Client: My target is the damage-inducible protein DinB from Cytophagales.

Target sequence: MEKLFEFNFELNNTFCDFTVRNSCYDNKIRLLLSHIINAQEIWISRIQNEKASLEIWEELSPGSLKEYNEIHLKKFIDIISSRDHDEIISYNSLSGKSYTTSVRDILTHVAFHGIHHRAQVAQLLSEKSIKPPPSDYIYYIRESKTN

Starting minibinder: SKMTLRELFKQAALEVADEELDGDYFPKDDGGPLTVDDLLILSQLSKIAKNSEDDEEFMKSFMANKAENGQSPAYQRIMGMIGRRMLRALKAAQ

A model of the two together, with the target as the first chain:
Amino acid sequence: MEKLFEFNFELNNTFCDFTVRNSCYDNKIRLLLSHIINAQEIWISRIQNEKASLEIWEELSPGSLKEYNEIHLKKFIDIISSRDHDEIISYNSLSGKSYTTSVRDILTHVAFHGIHHRAQVAQLLSEKSIKPPPSDYIYYIRESKTN
Amino acid sequence: SKMTLRELFKQAALEVADEELDGDYFPKDDGGPLTVDDLLILSQLSKIAKNSEDDEEFMKSFMANKAENGQSPAYQRIMGMIGRRMLRALKAAQ
Repeated sequence: MEKLFEFNFELNNTFCDFTVRNSCYDNKIRLLLSHIINAQEIWISRIQNEKASLEIWEELSPGSLKEYNEIHLKKFIDIISSRDHDEIISYNSLSGKSYTTSVRDILTHVAFHGIHHRAQVAQLLSEKSIKPPPSDYIYYIRESKTN
Repeated sequence: SKMTLRELFKQAALEVADEELDGDYFPKDDGGPLTVDDLLILSQLSKIAKNSEDDEEFMKSFMANKAENGQSPAYQRIMGMIGRRMLRALKAAQ
């Protein structure tokens, strides 16, 4: 699971840098990439029973996005290594509904949520005739084998 | 106590955001995942409800957003989702 979250971290940074370099870190792409980070903050805060520092629709500068992404990777690695993955987390949704979910299922959801929204960014880039960065997990895994 | 229009709208928009964040399903919603256009509208309407100080300011900002976006399929979809949740909340309060 650590490799999955290293992948998530690297791809978030890659998409941020790529869209800035191509001058298309704009309304839709900014919203989507910010939302990935906002969701990570909210889910970490639910696991840790703390108040989130970001709101779900907060729009982030590229610098802030990357800063939070790095903080989140450290927190995810700590959660993965120190928490029982079958531990049940109790939390309230944004609207105040009560739920219980395992640490394993929360972490899995966060990774899929990130992949889902990066795919939307890739589609927006393709519509602009910009070839998206390679973003498949299996490609990332093959590249990590170089050492 | 009774919720104002702005507060009712804000709560319903948070419930729609719950579905995006948590993957929940509302029975009368028949679409798949929210599109990028849907998310843009939802974020705009959510911010209007959150950032407005009262119903008068909310309605002014809401009507401006509707004038710009009101004919789009995304706007219609998101307003349908919000409206259904507002209606449910009003029925529960009776």

Consultant: The structures and binding effects discussed here are all computed, and none has been tested experimentally.

Client: The first step changes the binder's L to W at position 21 in helix 1, and L to I at position 42 in helix 2. What happens?

Consultant: It underperforms the start in silico by a wide margin. Binder L21 nestles among the target's A39, I42, I56 and L94. Tryptophan also reaches the target's H35 and W43 but loses a backbone hydrogen bond to its H109, so the ring may be too bulky. Position 42 still touches the target's W57.

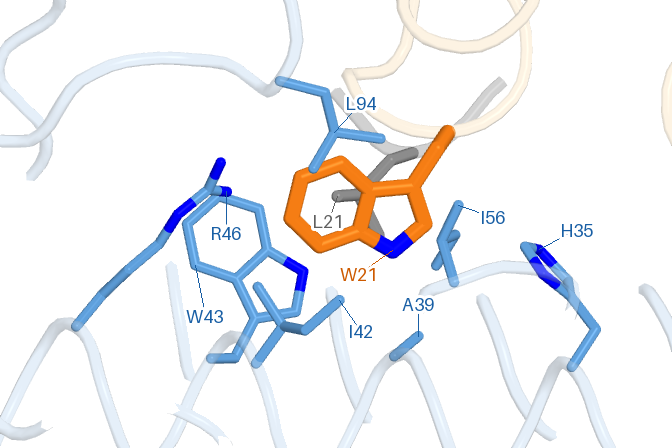
L to W at position 21 near the target's A39, I42 and W43, with the old side chain gray, the new orange and target residues blue. Here and below, any dashes link polar atoms that lie close in one sampled model; the text follows the consensus of the predictions, so the two can differ.

Client: What about D to I at position 18 and E to L at position 20, in helix 1?

Consultant: These edits are predicted to impair binding severely. Binder D18 hydrogen-bonds to the target's S93, S95 and L94 backbone, and binder E20 to its H117. Hydrocarbon side chains cannot make these bonds, a likely cause of the decline.

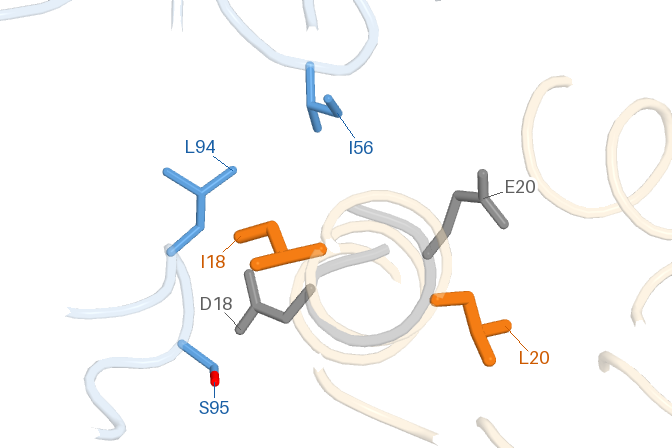
D to I at position 18 and E to L at position 20 near the target's I56, L94 and S95, with the old binder overlaid on the new pose.

Client: And S to Y at position 46 with K to Y at position 50, in helix 2?

Consultant: That underperforms in silico. Binder Y46 gains contact with the target's I56 and W57, but Y50 cannot keep lysine's salt bridge to the target's E55. The added surface apparently does not repay the lost charge pair.

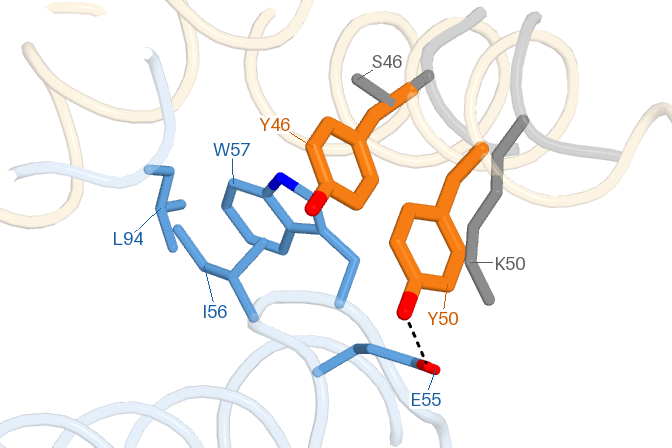
S to Y at position 46 and K to Y at position 50 beside the target's E55, I56 and W57.

Client: How about E to M at position 19 in helix 1 and R to A at position 88 in helix 4?

Consultant: The pair is predicted to improve binding and becomes the running best. Binder R88 lies near the target's K97, so alanine plausibly relieves repulsion between positive charges. Position 19 makes no lasting contact either way, while binder E20 now leans on the target's H35. Neither edit can take sole credit.

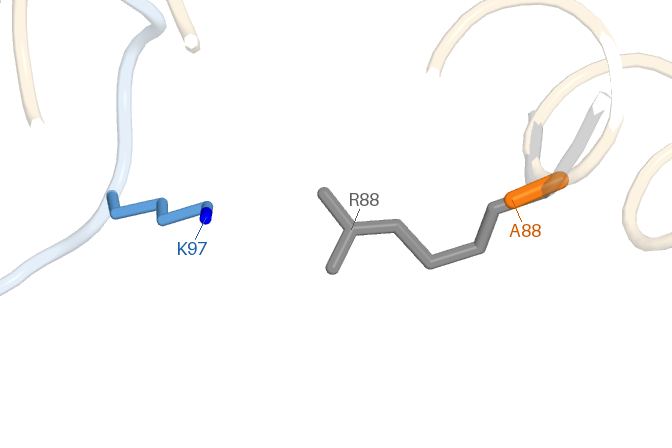
R to A at position 88 near the target's K97.

Client: From there, L to D at position 14 in helix 1 and L to F at loop position 34?

Consultant: Predicted binding is essentially unchanged, so the running best stands. Binder D14 touches the target's L94 and S95 as leucine does, and either residue at 34 only grazes its Q120. Neither spot seems to require leucine.

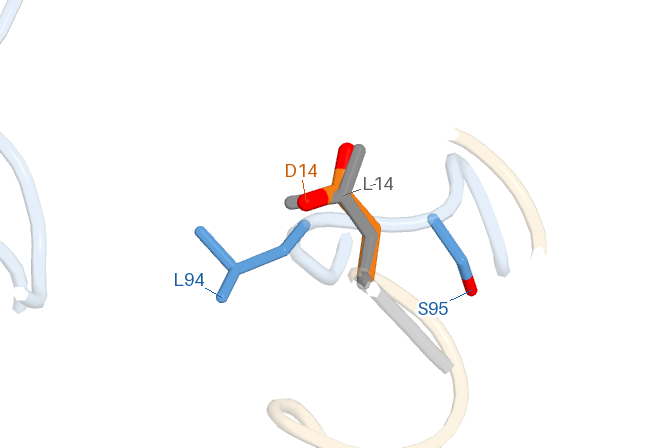
L to D at position 14 beside the target's L94 and S95.

Client: Suppose L to D at position 14 comes with D to R at position 22, also in helix 1?

Consultant: It ties with the running best in silico and is not kept. Binder R22 trades aspartate's salt bridge with the target's R46 for contact with its W43 and a hydrogen bond to its Y99. Binder D18 takes over the bridge but loses bonds to the target's S93 and S95 backbone, so the changes may cancel.

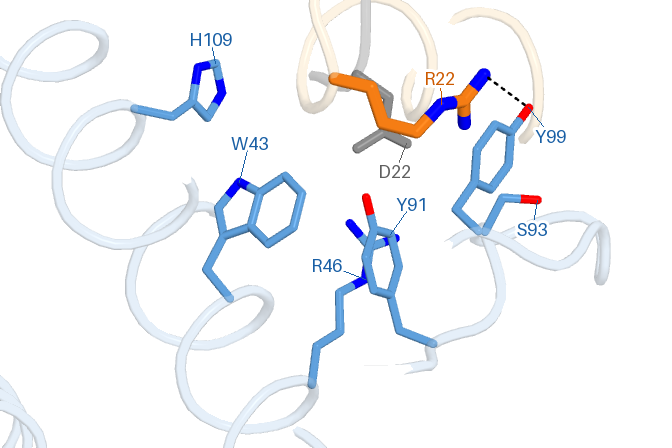
D to R at position 22 among the target's W43, R46 and Y99.

Client: What of E to H at position 20 and L to Y at position 39 in helix 2?

Consultant: A large impairment of binding is predicted. In the running best, binder E20 hydrogen-bonds to the target's H35, H113 and H117, whereas histidine merely brushes that cluster. Binder Y39 keeps leucine's contact with the target's W57 and reaches its H117, possibly crowding the site.

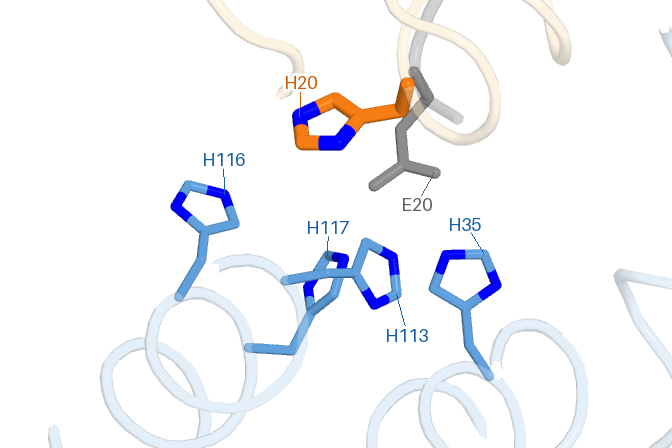
E to H at position 20 facing the target's H35, H113, H116 and H117.

Client: And Q to N at position 11 in helix 1, with E to S at position 20?

Consultant: This step underperforms in silico. Binder N11 loses glutamine's hydrogen bond to the target's S95 backbone. Binder S20 bonds to the target's H35 and H113 only through its backbone, suggesting that glutamate's reach and charge matter.

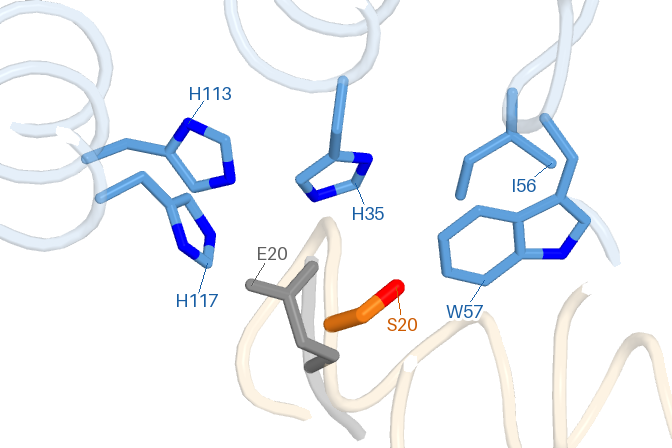
E to S at position 20 near the target's H35, H113 and H117.

Client: How does D to A at loop position 24 fare, with E to S at position 57 in helix 3?

Consultant: Predicted binding holds level, and neither edit is kept. Alanine gives up binder D24's salt bridge to the target's K97 and hydrogen bond to its Y99, so these look dispensable. Binder position 57 stays clear of the target.

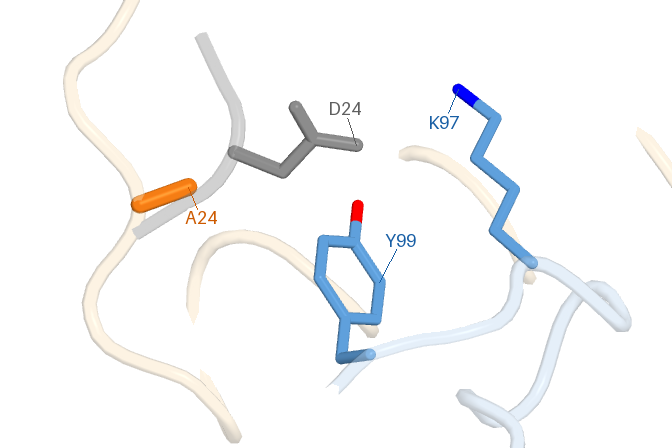
D to A at position 24 near the target's K97 and Y99.

Client: What about E to L at position 15 in helix 1 and S to L at position 43 in helix 2?

Consultant: In silico, this underperforms badly. Both keep their partners: the target's S95 for position 15, and its L31 and W57 for 43. However, binder Q11 and K47 lose their hydrogen bonds to the target's backbone. Leucine at 43 may be too large, though the contacts leave the cause open.

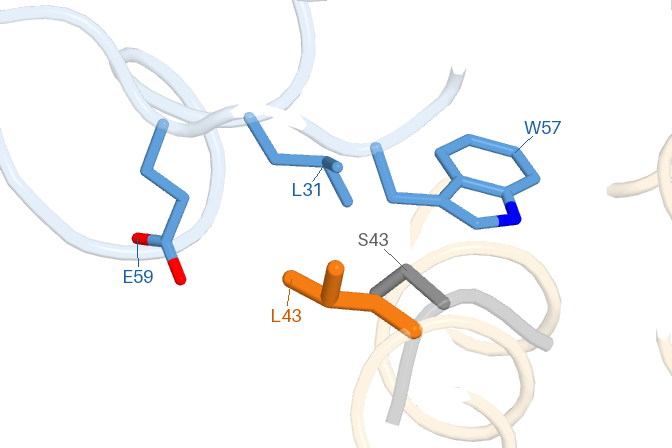
S to L at position 43 between the target's L31 and W57.

Client: And E to D at position 15 with D to M at position 18?

Consultant: Binding is predicted to be greatly impaired. The shorter binder D15 slips off the target's S95. Binder M18 touches the target's L94 but cannot reproduce aspartate's hydrogen bonds to that loop, which appears to need a polar partner.

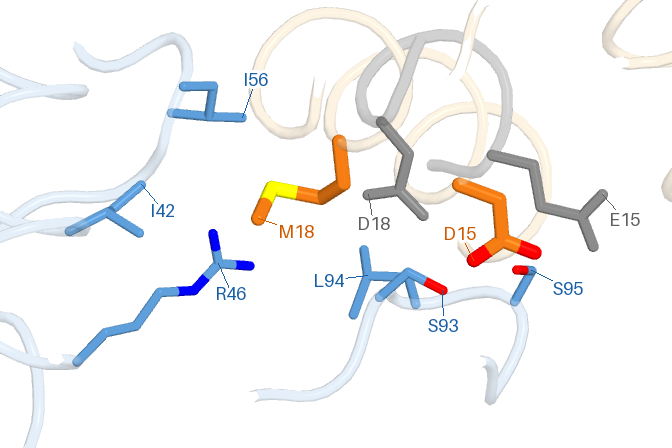
E to D at position 15 and D to M at position 18 near the target's S93, L94 and S95.

Client: What if D to R at position 22 is paired with K to E at binder loop position 28?

Consultant: This outperforms the running best in silico and replaces it. Binder R22 again lies against the target's W43 and bonds to its Y99, while binder D18 pairs with its R46. Binder S46 also gains a hydrogen bond to the target's W57. Position 28 has no persistent contact, and the earlier step with R22 only tied, so the gain belongs to the pair.

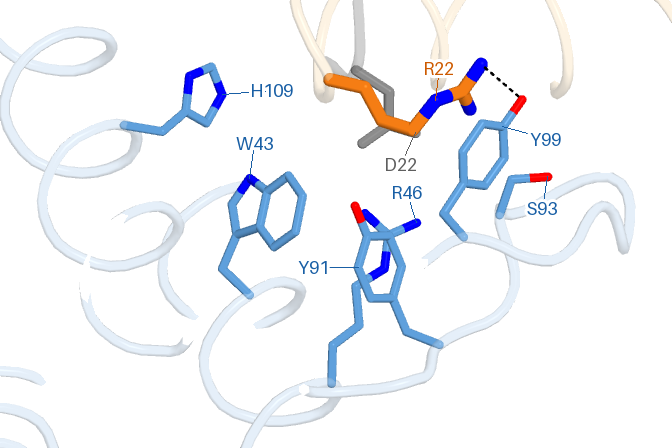
D to R at position 22 beside the target's W43, R46 and Y99.

Client: Next, R to K at position 6 and Q to N at position 11, both in helix 1?

Consultant: No real change is predicted, and the running best stays. Binder position 6 is off the interface, and Q11 now only skims the target's S95, so shortening it probably costs little.

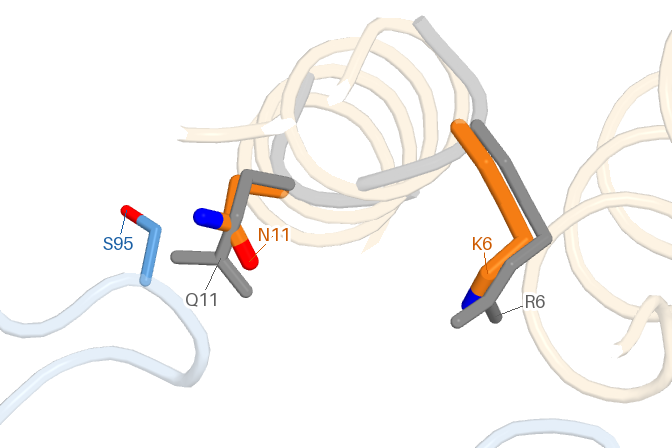
R to K at position 6 and Q to N at position 11, with the target's S95.

Client: How about L to M at position 14 and D to N at position 18?

Consultant: The step underperforms heavily in silico. Binder M14 adds contact with the target's I56. Neutral N18, however, makes only a hydrogen bond to the target's R46 in place of a salt bridge, and loses the bond to its L94 backbone. Since position 14 tolerates even aspartate, the lost charge is the likelier cause.

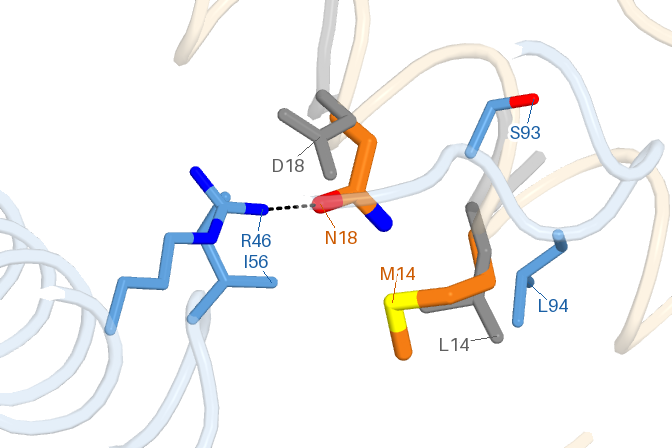
L to M at position 14 and D to N at position 18 near the target's R46, I56 and L94.

Client: And E to W at position 15 with D to I at position 24?

Consultant: Predictions show sharply impaired binding. Binder E15 forms a salt bridge with the target's K97 in the running best, and tryptophan keeps only the contact with its S95. Binder D24 hardly meets the target here, which points toward position 15.

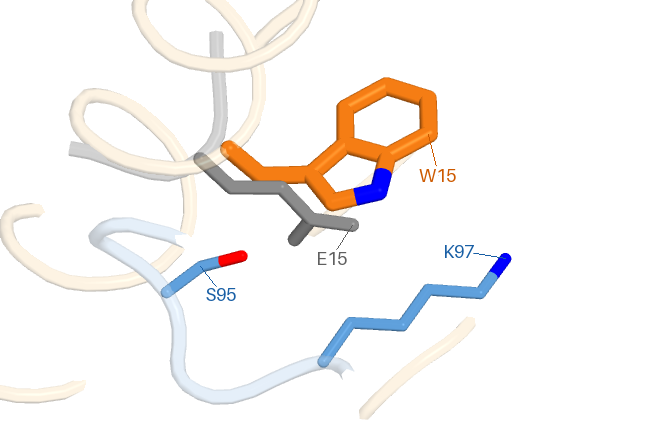
E to W at position 15 beside the target's S95 and K97.

Client: What about R to Q at position 22 and L to T at position 42?

Consultant: It matches the running best in silico without displacing it. Binder Q22 keeps contact with the target's W43 and hydrogen-bonds to its R46 instead of its Y99. Binder D18 loses its salt bridge but regains a bond to the target's S93, and T42 still meets the target's W57. Both edited sites appear flexible.

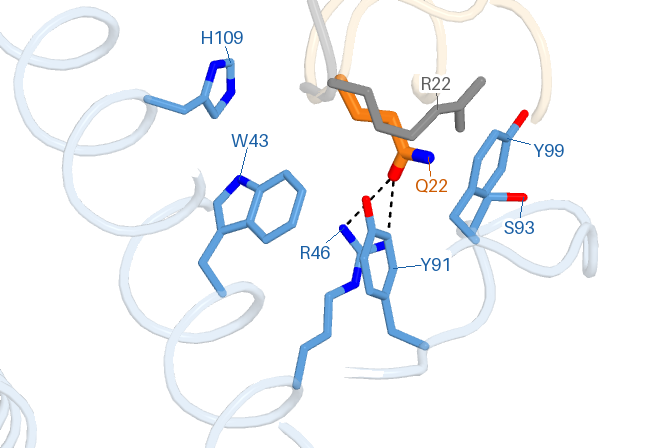
R to Q at position 22 among the target's W43, R46, S93 and Y99.

Client: And E to R at position 15 with K to R at position 47 in helix 2?

Consultant: These edits are predicted to impair binding substantially. Binder R15 replaces the salt bridge to the target's K97 with a like charge. Binder R47 keeps lysine's bond to the target's W57 backbone but loses the snug fit against that residue and the salt bridge to its E59. Either could be responsible.

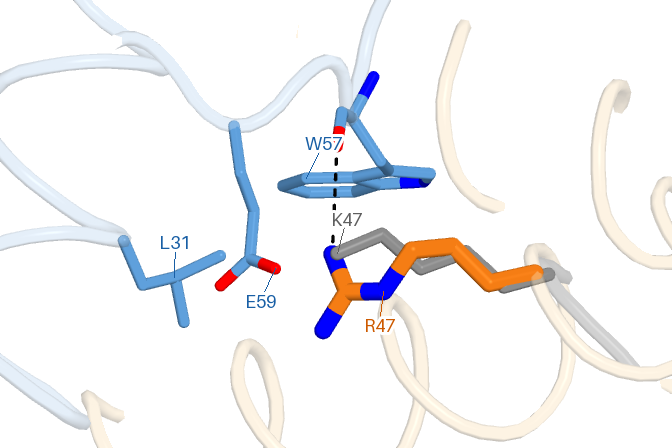
K to R at position 47 near the target's W57 and E59.

Client: Which design comes out best, and what does this target want?

Consultant: The best carries E to M at position 19, D to R at position 22, K to E at position 28 and R to A at position 88. It outperforms the start in silico, with a confidently predicted interface.

Final sequence: SKMTLRELFKQAALEVADMELRGDYFPEDDGGPLTVDDLLILSQLSKIAKNSEDDEEFMKSFMANKAENGQSPAYQRIMGMIGRRMLAALKAAQ

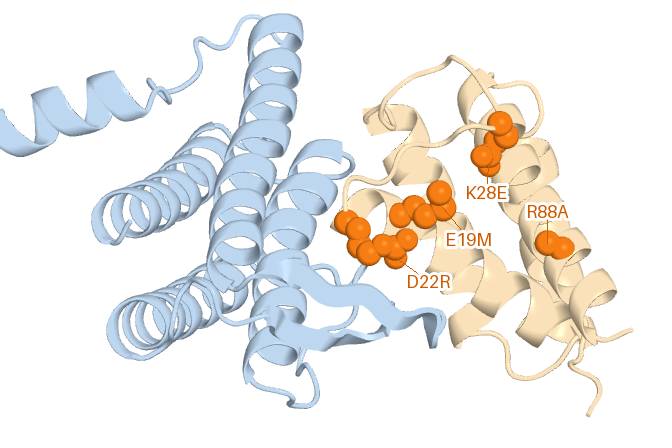
The final complex, with the target pale blue, the binder pale orange and side chains that differ from the start as orange spheres.

Consultant: In binder helix 1, the predictions favor acidic residues: E15 by the target's K97, D18 by its R46 and L94 backbone, and E20 at its histidine cluster. Every step replacing one of these underperforms, though always alongside another edit. Binder L21 supplies a medium-sized hydrophobic side chain for the target's A39, I42 and I56.

In binder helix 2, they favor small serines at 43 and 46 against the target's W57, and lysines at 47 and 50 for its E59 and E55. Binder V36, D37 and L40 also meet the target around its K28, but are never varied. Positions 14, 22 and 42 look more forgiving. The predictions argue against extra bulk at binder positions 21, 43 and 46, trading charge pairs for hydrophobic surface, and positive charge near the target's K97.